Side-chain replacements in a minibinder against a DUF721 protein

The target is a DUF721 domain-containing protein from Wenzhouxiangella.

Target sequence: MKQGAEKLPIDIVAGSNPLQRLVRAQRVFEALDAKIQPALSQAVRGRIRVACVDGETLVLAADSPVWASRARLEADHALEIARTVWPEALTKVRVIVATGSG

Starting binder sequence: DDFDRELESEFRILQKAEKAVQRAERRFTKSGNPKASPEEKRSIKELLKLRRTLYLIYEARRQ

In silico complex, binder last:
Amino acid sequence: MKQGAEKLPIDIVAGSNPLQRLVRAQRVFEALDAKIQPALSQAVRGRIRVACVDGETLVLAADSPVWASRARLEADHALEIARTVWPEALTKVRVIVATGSG
Amino acid sequence: DDFDRELESEFRILQKAEKAVQRAERRFTKSGNPKASPEEKRSIKELLKLRRTLYLIYEARRQ
Repeated sequence: MKQGAEKLPIDIVAGSNPLQRLVRAQRVFEALDAKIQPALSQAVRGRIRVACVDGETLVLAADSPVWASRARLEADHALEIARTVWPEALTKVRVIVATGSG
Repeated sequence: DDFDRELESEFRILQKAEKAVQRAERRFTKSGNPKASPEEKRSIKELLKLRRTLYLIYEARRQ
């Protein structure tokens, strides 16, 4: 058994089915991202990442509009890599801007 | 109605995750509280990552 008297903050997830589903989705998207990152040029690596898969669309998030423009140049390549590992069809890729607020 | 129920479910997921992150932040500092154990720091980091994932999913659907 672990530690002291107080629960860890992450333990709140164990009591919530919606949060557990979100954790599983996060792990899946992180695994997909890990396959894509090496295929990105060094210039954009770490500046864009997988946001999610929405239907048959791979969604990539970029830190800024400038990085989004750069990401769109490599988006088809990222989609090709994603298609090699994703268990269902992926036919489109989109790039969104997700400026850091957190 | 399946559409309405699905939308409501996603909204509730967003609300729960945001509240969980806010509670964790109140207990621990974002920059690392000297009193927080390594385990607590990792736990906060995982929750903040979860909040970011939720934000990205939400933004992907908005845009």

All structures and effects on binding described here are computed, not measured.

The first step, L50E in the binder's second helix, gives a large predicted loss. L50 rests against target L22 and V23, whereas the glutamate variant cannot be placed reliably on the target. Burying a charge against these hydrophobic residues is the likely cost. The starting design remains the current lead.

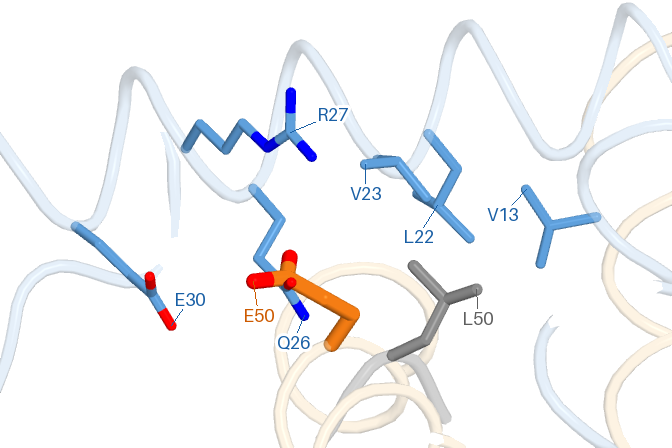
L50E overlaid on the earlier pose, with the old side chain gray, the new one orange, and target residues including L22 and V23 blue. The close-ups each come from a single predicted structure, whose polar contacts are dashed; some don't hold up in repeat predictions, and the text doesn't count them.

Q15R, in the first helix, leaves the prediction about level and is not kept. Neither side chain makes a lasting contact with the target, so the added charge appears to have no partner.

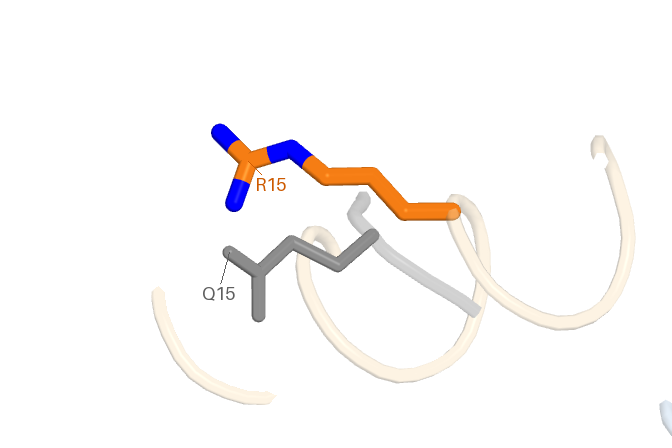
Q15R with the two binders superimposed and no target residue near enough to draw.

A17I+E59Q comes out behind in the prediction. I17 reaches target L19, and Q59 grazes target I96 through T99, where E59 grazes only I96. Binder L56 also gains contacts, but hydrogen bonds disappear from binder K49 and T53 to target Q26, and from binder Q63 to the target V97 backbone. Those bonds may outweigh the new packing, though neither replacement can be blamed alone.

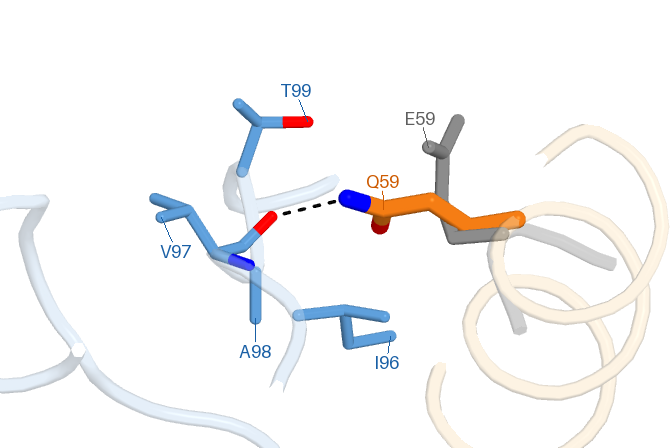
E59Q beside target I96, V97, A98 and T99.

A24L+L56D underperforms in silico. In the current lead, A24 sits against target P9 and L56 against target A51, on a strand; the variant has no dependable modelled placement. Crowding at the proline or a charge at a nonpolar contact could each be responsible.

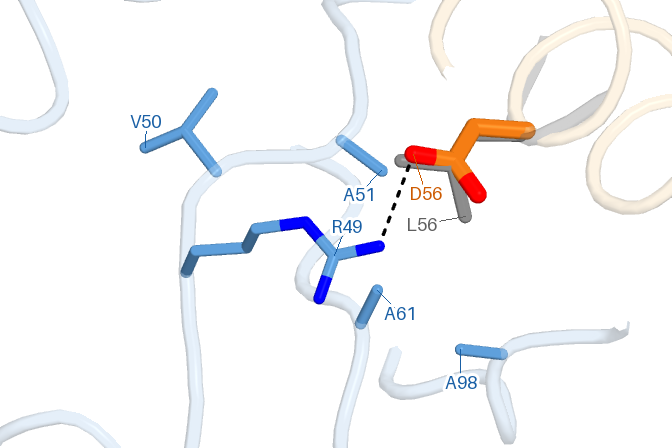
L56D near target R49, A51, A61 and A98.

With E39Q, the prediction is essentially unchanged, and the current lead stays. Glutamate and glutamine both lie against target L8, suggesting that this contact does not depend on charge.

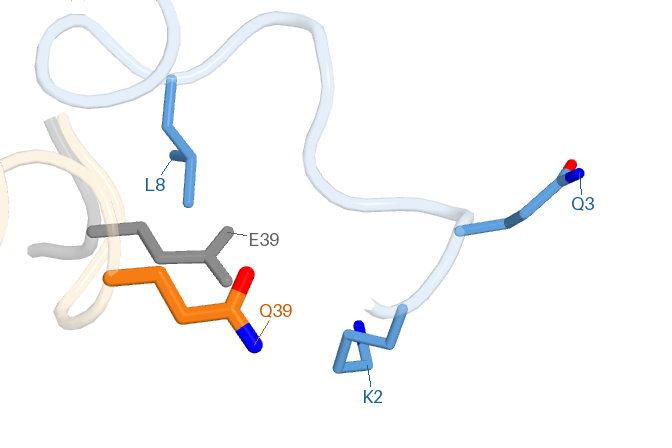
E39Q with target K2, Q3 and L8.

K16I performs about as well as the current lead in silico and is set aside. Neither residue engages the target steadily. Elsewhere, binder E40 no longer sits near the like-charged target E6, and binder I57 loses target F29, changes that might offset each other.

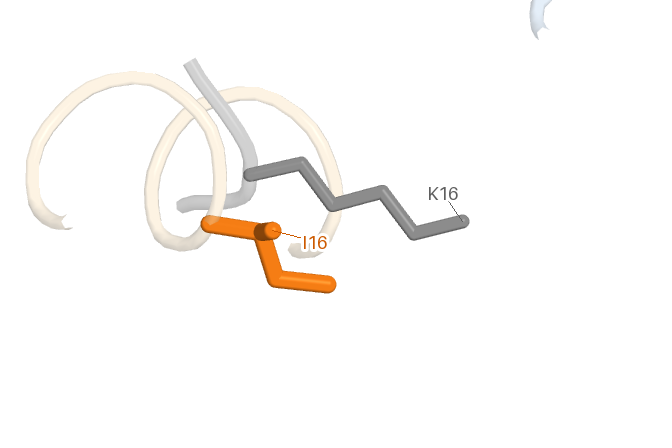
K16I in superimposed binders, with no target residue within drawing range.

The next step, L56D+E59Q, comes out even in the prediction and is not adopted. D56 keeps the contact with target A51 and adds a salt bridge to target R49. Q59 now packs against target I96 and hydrogen-bonds to target T99 and the V97 backbone. However, binder Q63 gives up its own hold on I96 and V97, so the glutamine seems partly to take over existing interactions.

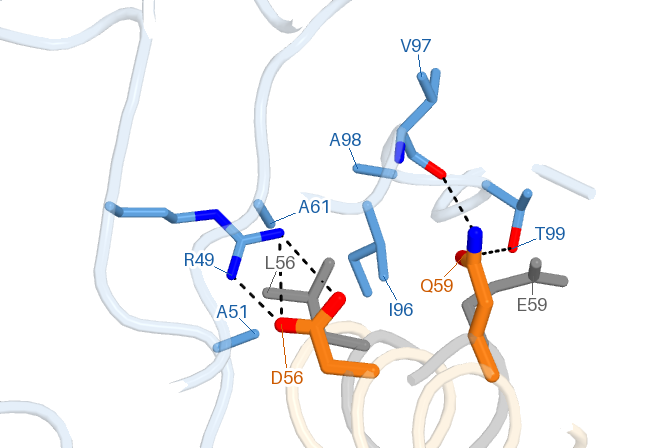
L56D+E59Q with target R49, A51, I96, V97 and T99.

E40D+L56A brings a predicted loss. Binder E40 lies near the negative charge of target E6, and binder L56 covers target A51; with both shortened, the binder's placement becomes uncertain. Aspartate retains the charge while alanine removes most of leucine's packing surface. The latter is a plausible cause, but the pair does not isolate it.

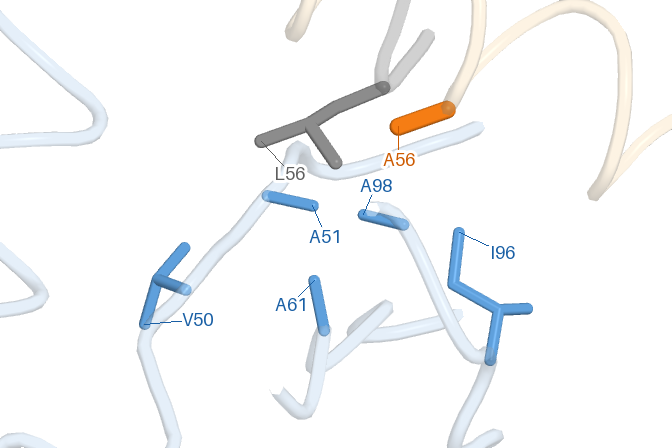
L56A among target V50, A51, A61, I96 and A98.

L47A+K49A falls behind in the prediction. Binder L47 spans target P9, I10 and I12, while alanine reaches only P9. Binder A49 preserves the backbone hydrogen bond to target Q26 but cannot form lysine's salt bridge to target E30. Either loss could matter, and a new salt bridge from binder R23 to target E6 apparently does not compensate.

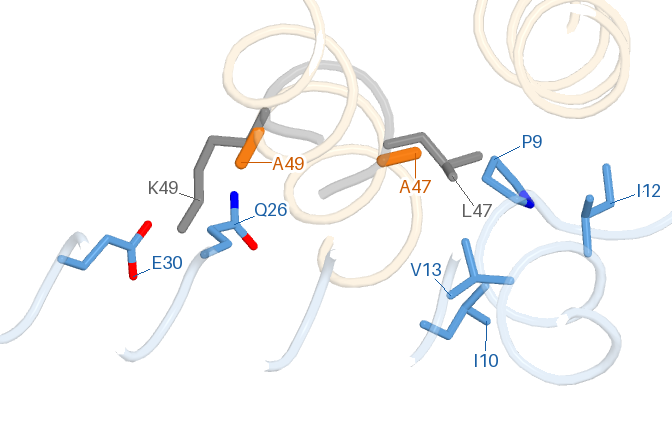
L47A+K49A with target P9, I10, I12, Q26 and E30.

R52W makes no appreciable difference in silico, so arginine stays. R52 has no consistent target partner, whereas tryptophan lies against target A98, G100 and S101. These residues are near the end of the chain, where flexibility may make extra packing worth little.

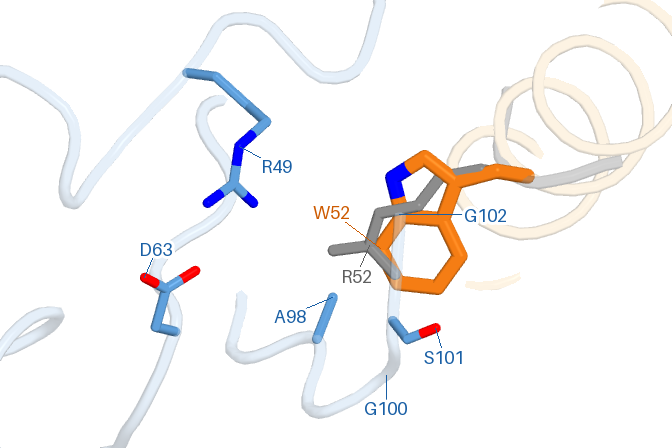
R52W near target R49, A98, G100 and S101.

A predicted loss follows from S43V. Binder S43 nestles against target P9 and I10 and hydrogen-bonds to the I10 backbone. Valine keeps only the P9 contact, and binder L47 also loses I10. The small hydroxyl-bearing side chain probably anchors this stretch in a way that a branched, nonpolar one cannot.

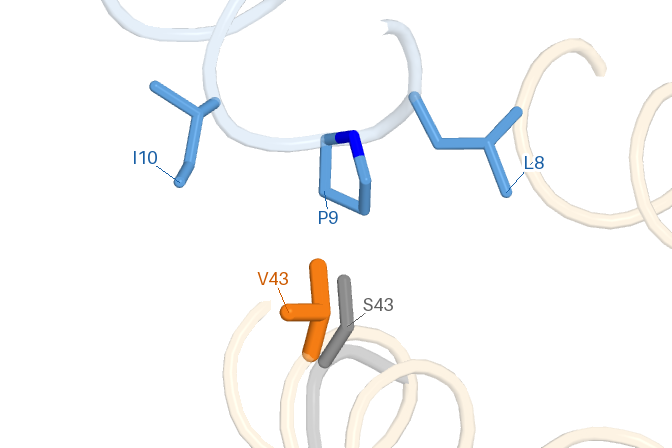
S43V against target L8, P9 and I10.

E10L+A17I, both in the first helix, comes out ahead in the prediction and becomes the current lead. The contacts explain little: binder position 10 has no stable target contact before or after, I17 only brushes target V13, and binder T53 picks up target L22. Since A17I also appears in the earlier losing pair, it is tempting to credit E10L, but neither is tested alone.

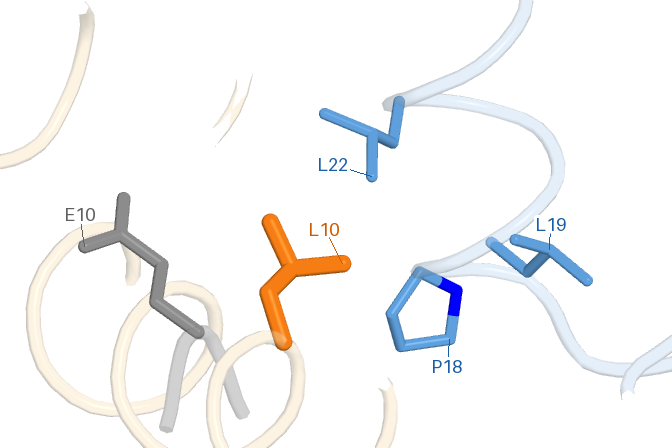
E10L in superimposed binders, with target P18, L19 and L22.

Against this new lead, E6G+K49V is neutral in the prediction and is not carried forward. Glycine removes a glancing contact with target R21. V49 still leans on target Q26 but loses the salt bridge to target E30, while binder F3 gains target R21 and L22. That salt bridge therefore looks dispensable, at least in this combination.

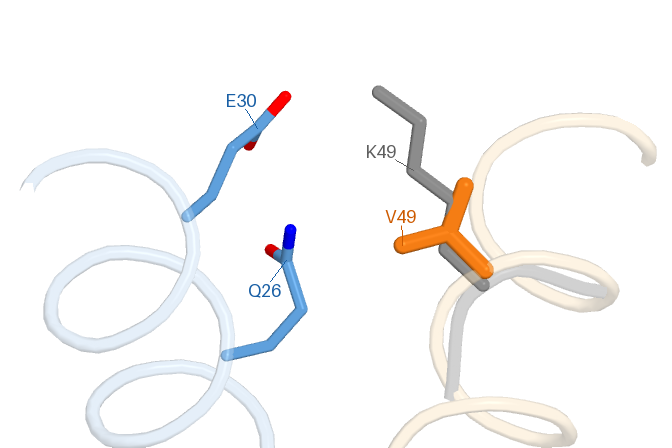
K49V beside target Q26 and E30.

K49H+I57F underperforms by a wide margin in silico. H49 has a backbone hydrogen bond to target Q26 but no salt bridge to E30. Where I57 touches target F29, F57 also meets target L22, A25 and C52, and binder I13 loses target P18. As the previous step tolerates losing the salt bridge, a bulky ring shifting the binder is a reasonable suspicion, though histidine may contribute.

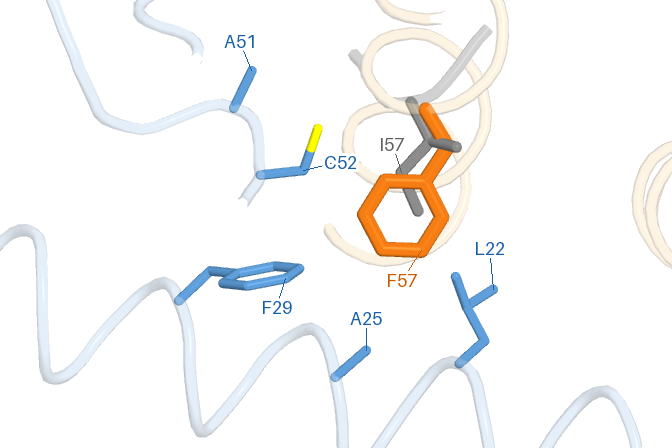
I57F among target L22, A25, F29, A51 and C52.

A60R produces a large predicted loss. Binder A60 fits against target V59, and its backbone accepts a hydrogen bond from target R94. With arginine, no convincing arrangement of the complex emerges. The long side chain probably lacks room and brings a positive charge close to R94.

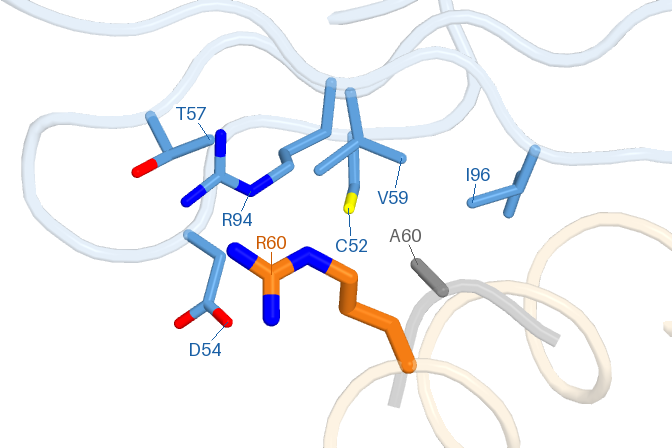
A60R near target D54, V59, R94 and I96.

I13L outperforms the current lead in silico and replaces it, joining E10L+A17I. Both isomers contact target P18 and L19. With leucine, binder K16 also reaches target L19 and binder S43 reaches target L8, while binder T53 loses target L22. Moving the branch point away from the backbone may let the first helix settle more comfortably.

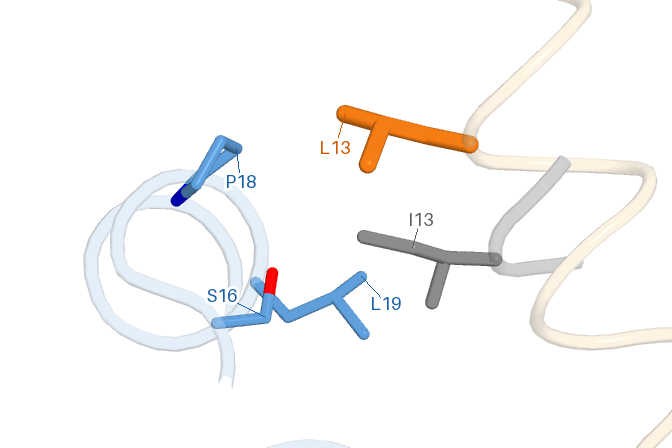
I13L with target S16, P18 and L19.

L56D on its own comes out far behind in the prediction. Aspartate again touches target A51 and forms a salt bridge with target R49. Although contacts appear along the middle of the second helix, binder K16 and I17 lose target L19, and binder S43 loses its packing against target I10. The salt bridge may draw the binder away from a better fit. The even result for L56D+E59Q, on an earlier lead, suggests that the cost depends on the surrounding sequence.

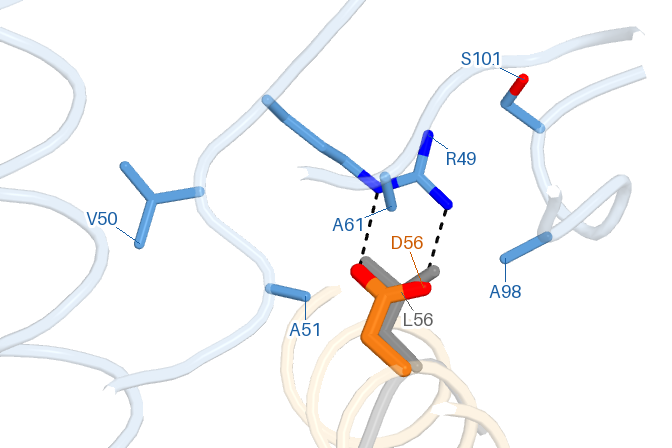
L56D with target R49, A51, A61 and A98.

The best design overall is E10L+I13L+A17I. It shows a large predicted gain over the start, with moderate confidence in its modelled interface.

Final binder sequence: DDFDRELESLFRLLQKIEKAVQRAERRFTKSGNPKASPEEKRSIKELLKLRRTLYLIYEARRQ

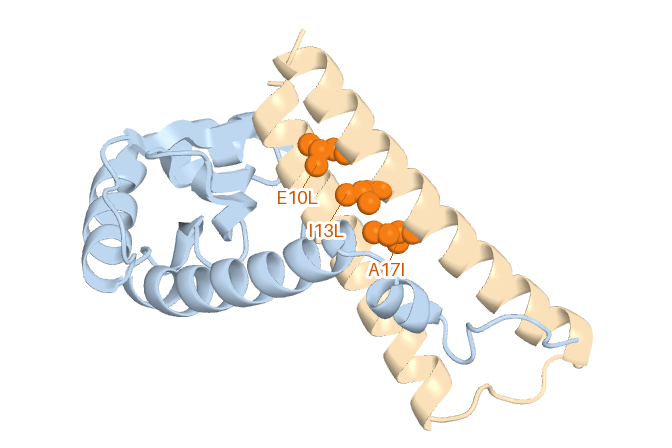
The final complex, with the target pale blue, the binder pale orange and the side chains of E10L+I13L+A17I as orange spheres.

The predictions favor a binder whose second helix carries most of the interface through aliphatic side chains: L47 on target P9, I10 and I12, L50 on target L22 and V23, L54 on target L22, L56 on target A51, and I57 on target F29. Small residues suit two close approaches, with S43 bonding to the target I10 backbone and A60 fitting against target V59. Polar contacts from binder K49 and T53 to target Q26, and from binder Q63 to the target V97 backbone, accompany this packing. On the first helix, the predictions favor L13 at target P18 and L19, together with the hydrophobic pair L10 and I17.

They disfavor a negative charge at binder position 50, aspartate alone at 56, valine at 43 and arginine at 60. Trimming L47 or enlarging A24 or I57 is also suspect, although that evidence comes only from paired replacements. The changes tried at binder positions 15, 16, 39 and 52 matter little. Extra contacts alone do not ensure a predicted gain, particularly when they displace existing packing or hydrogen bonds.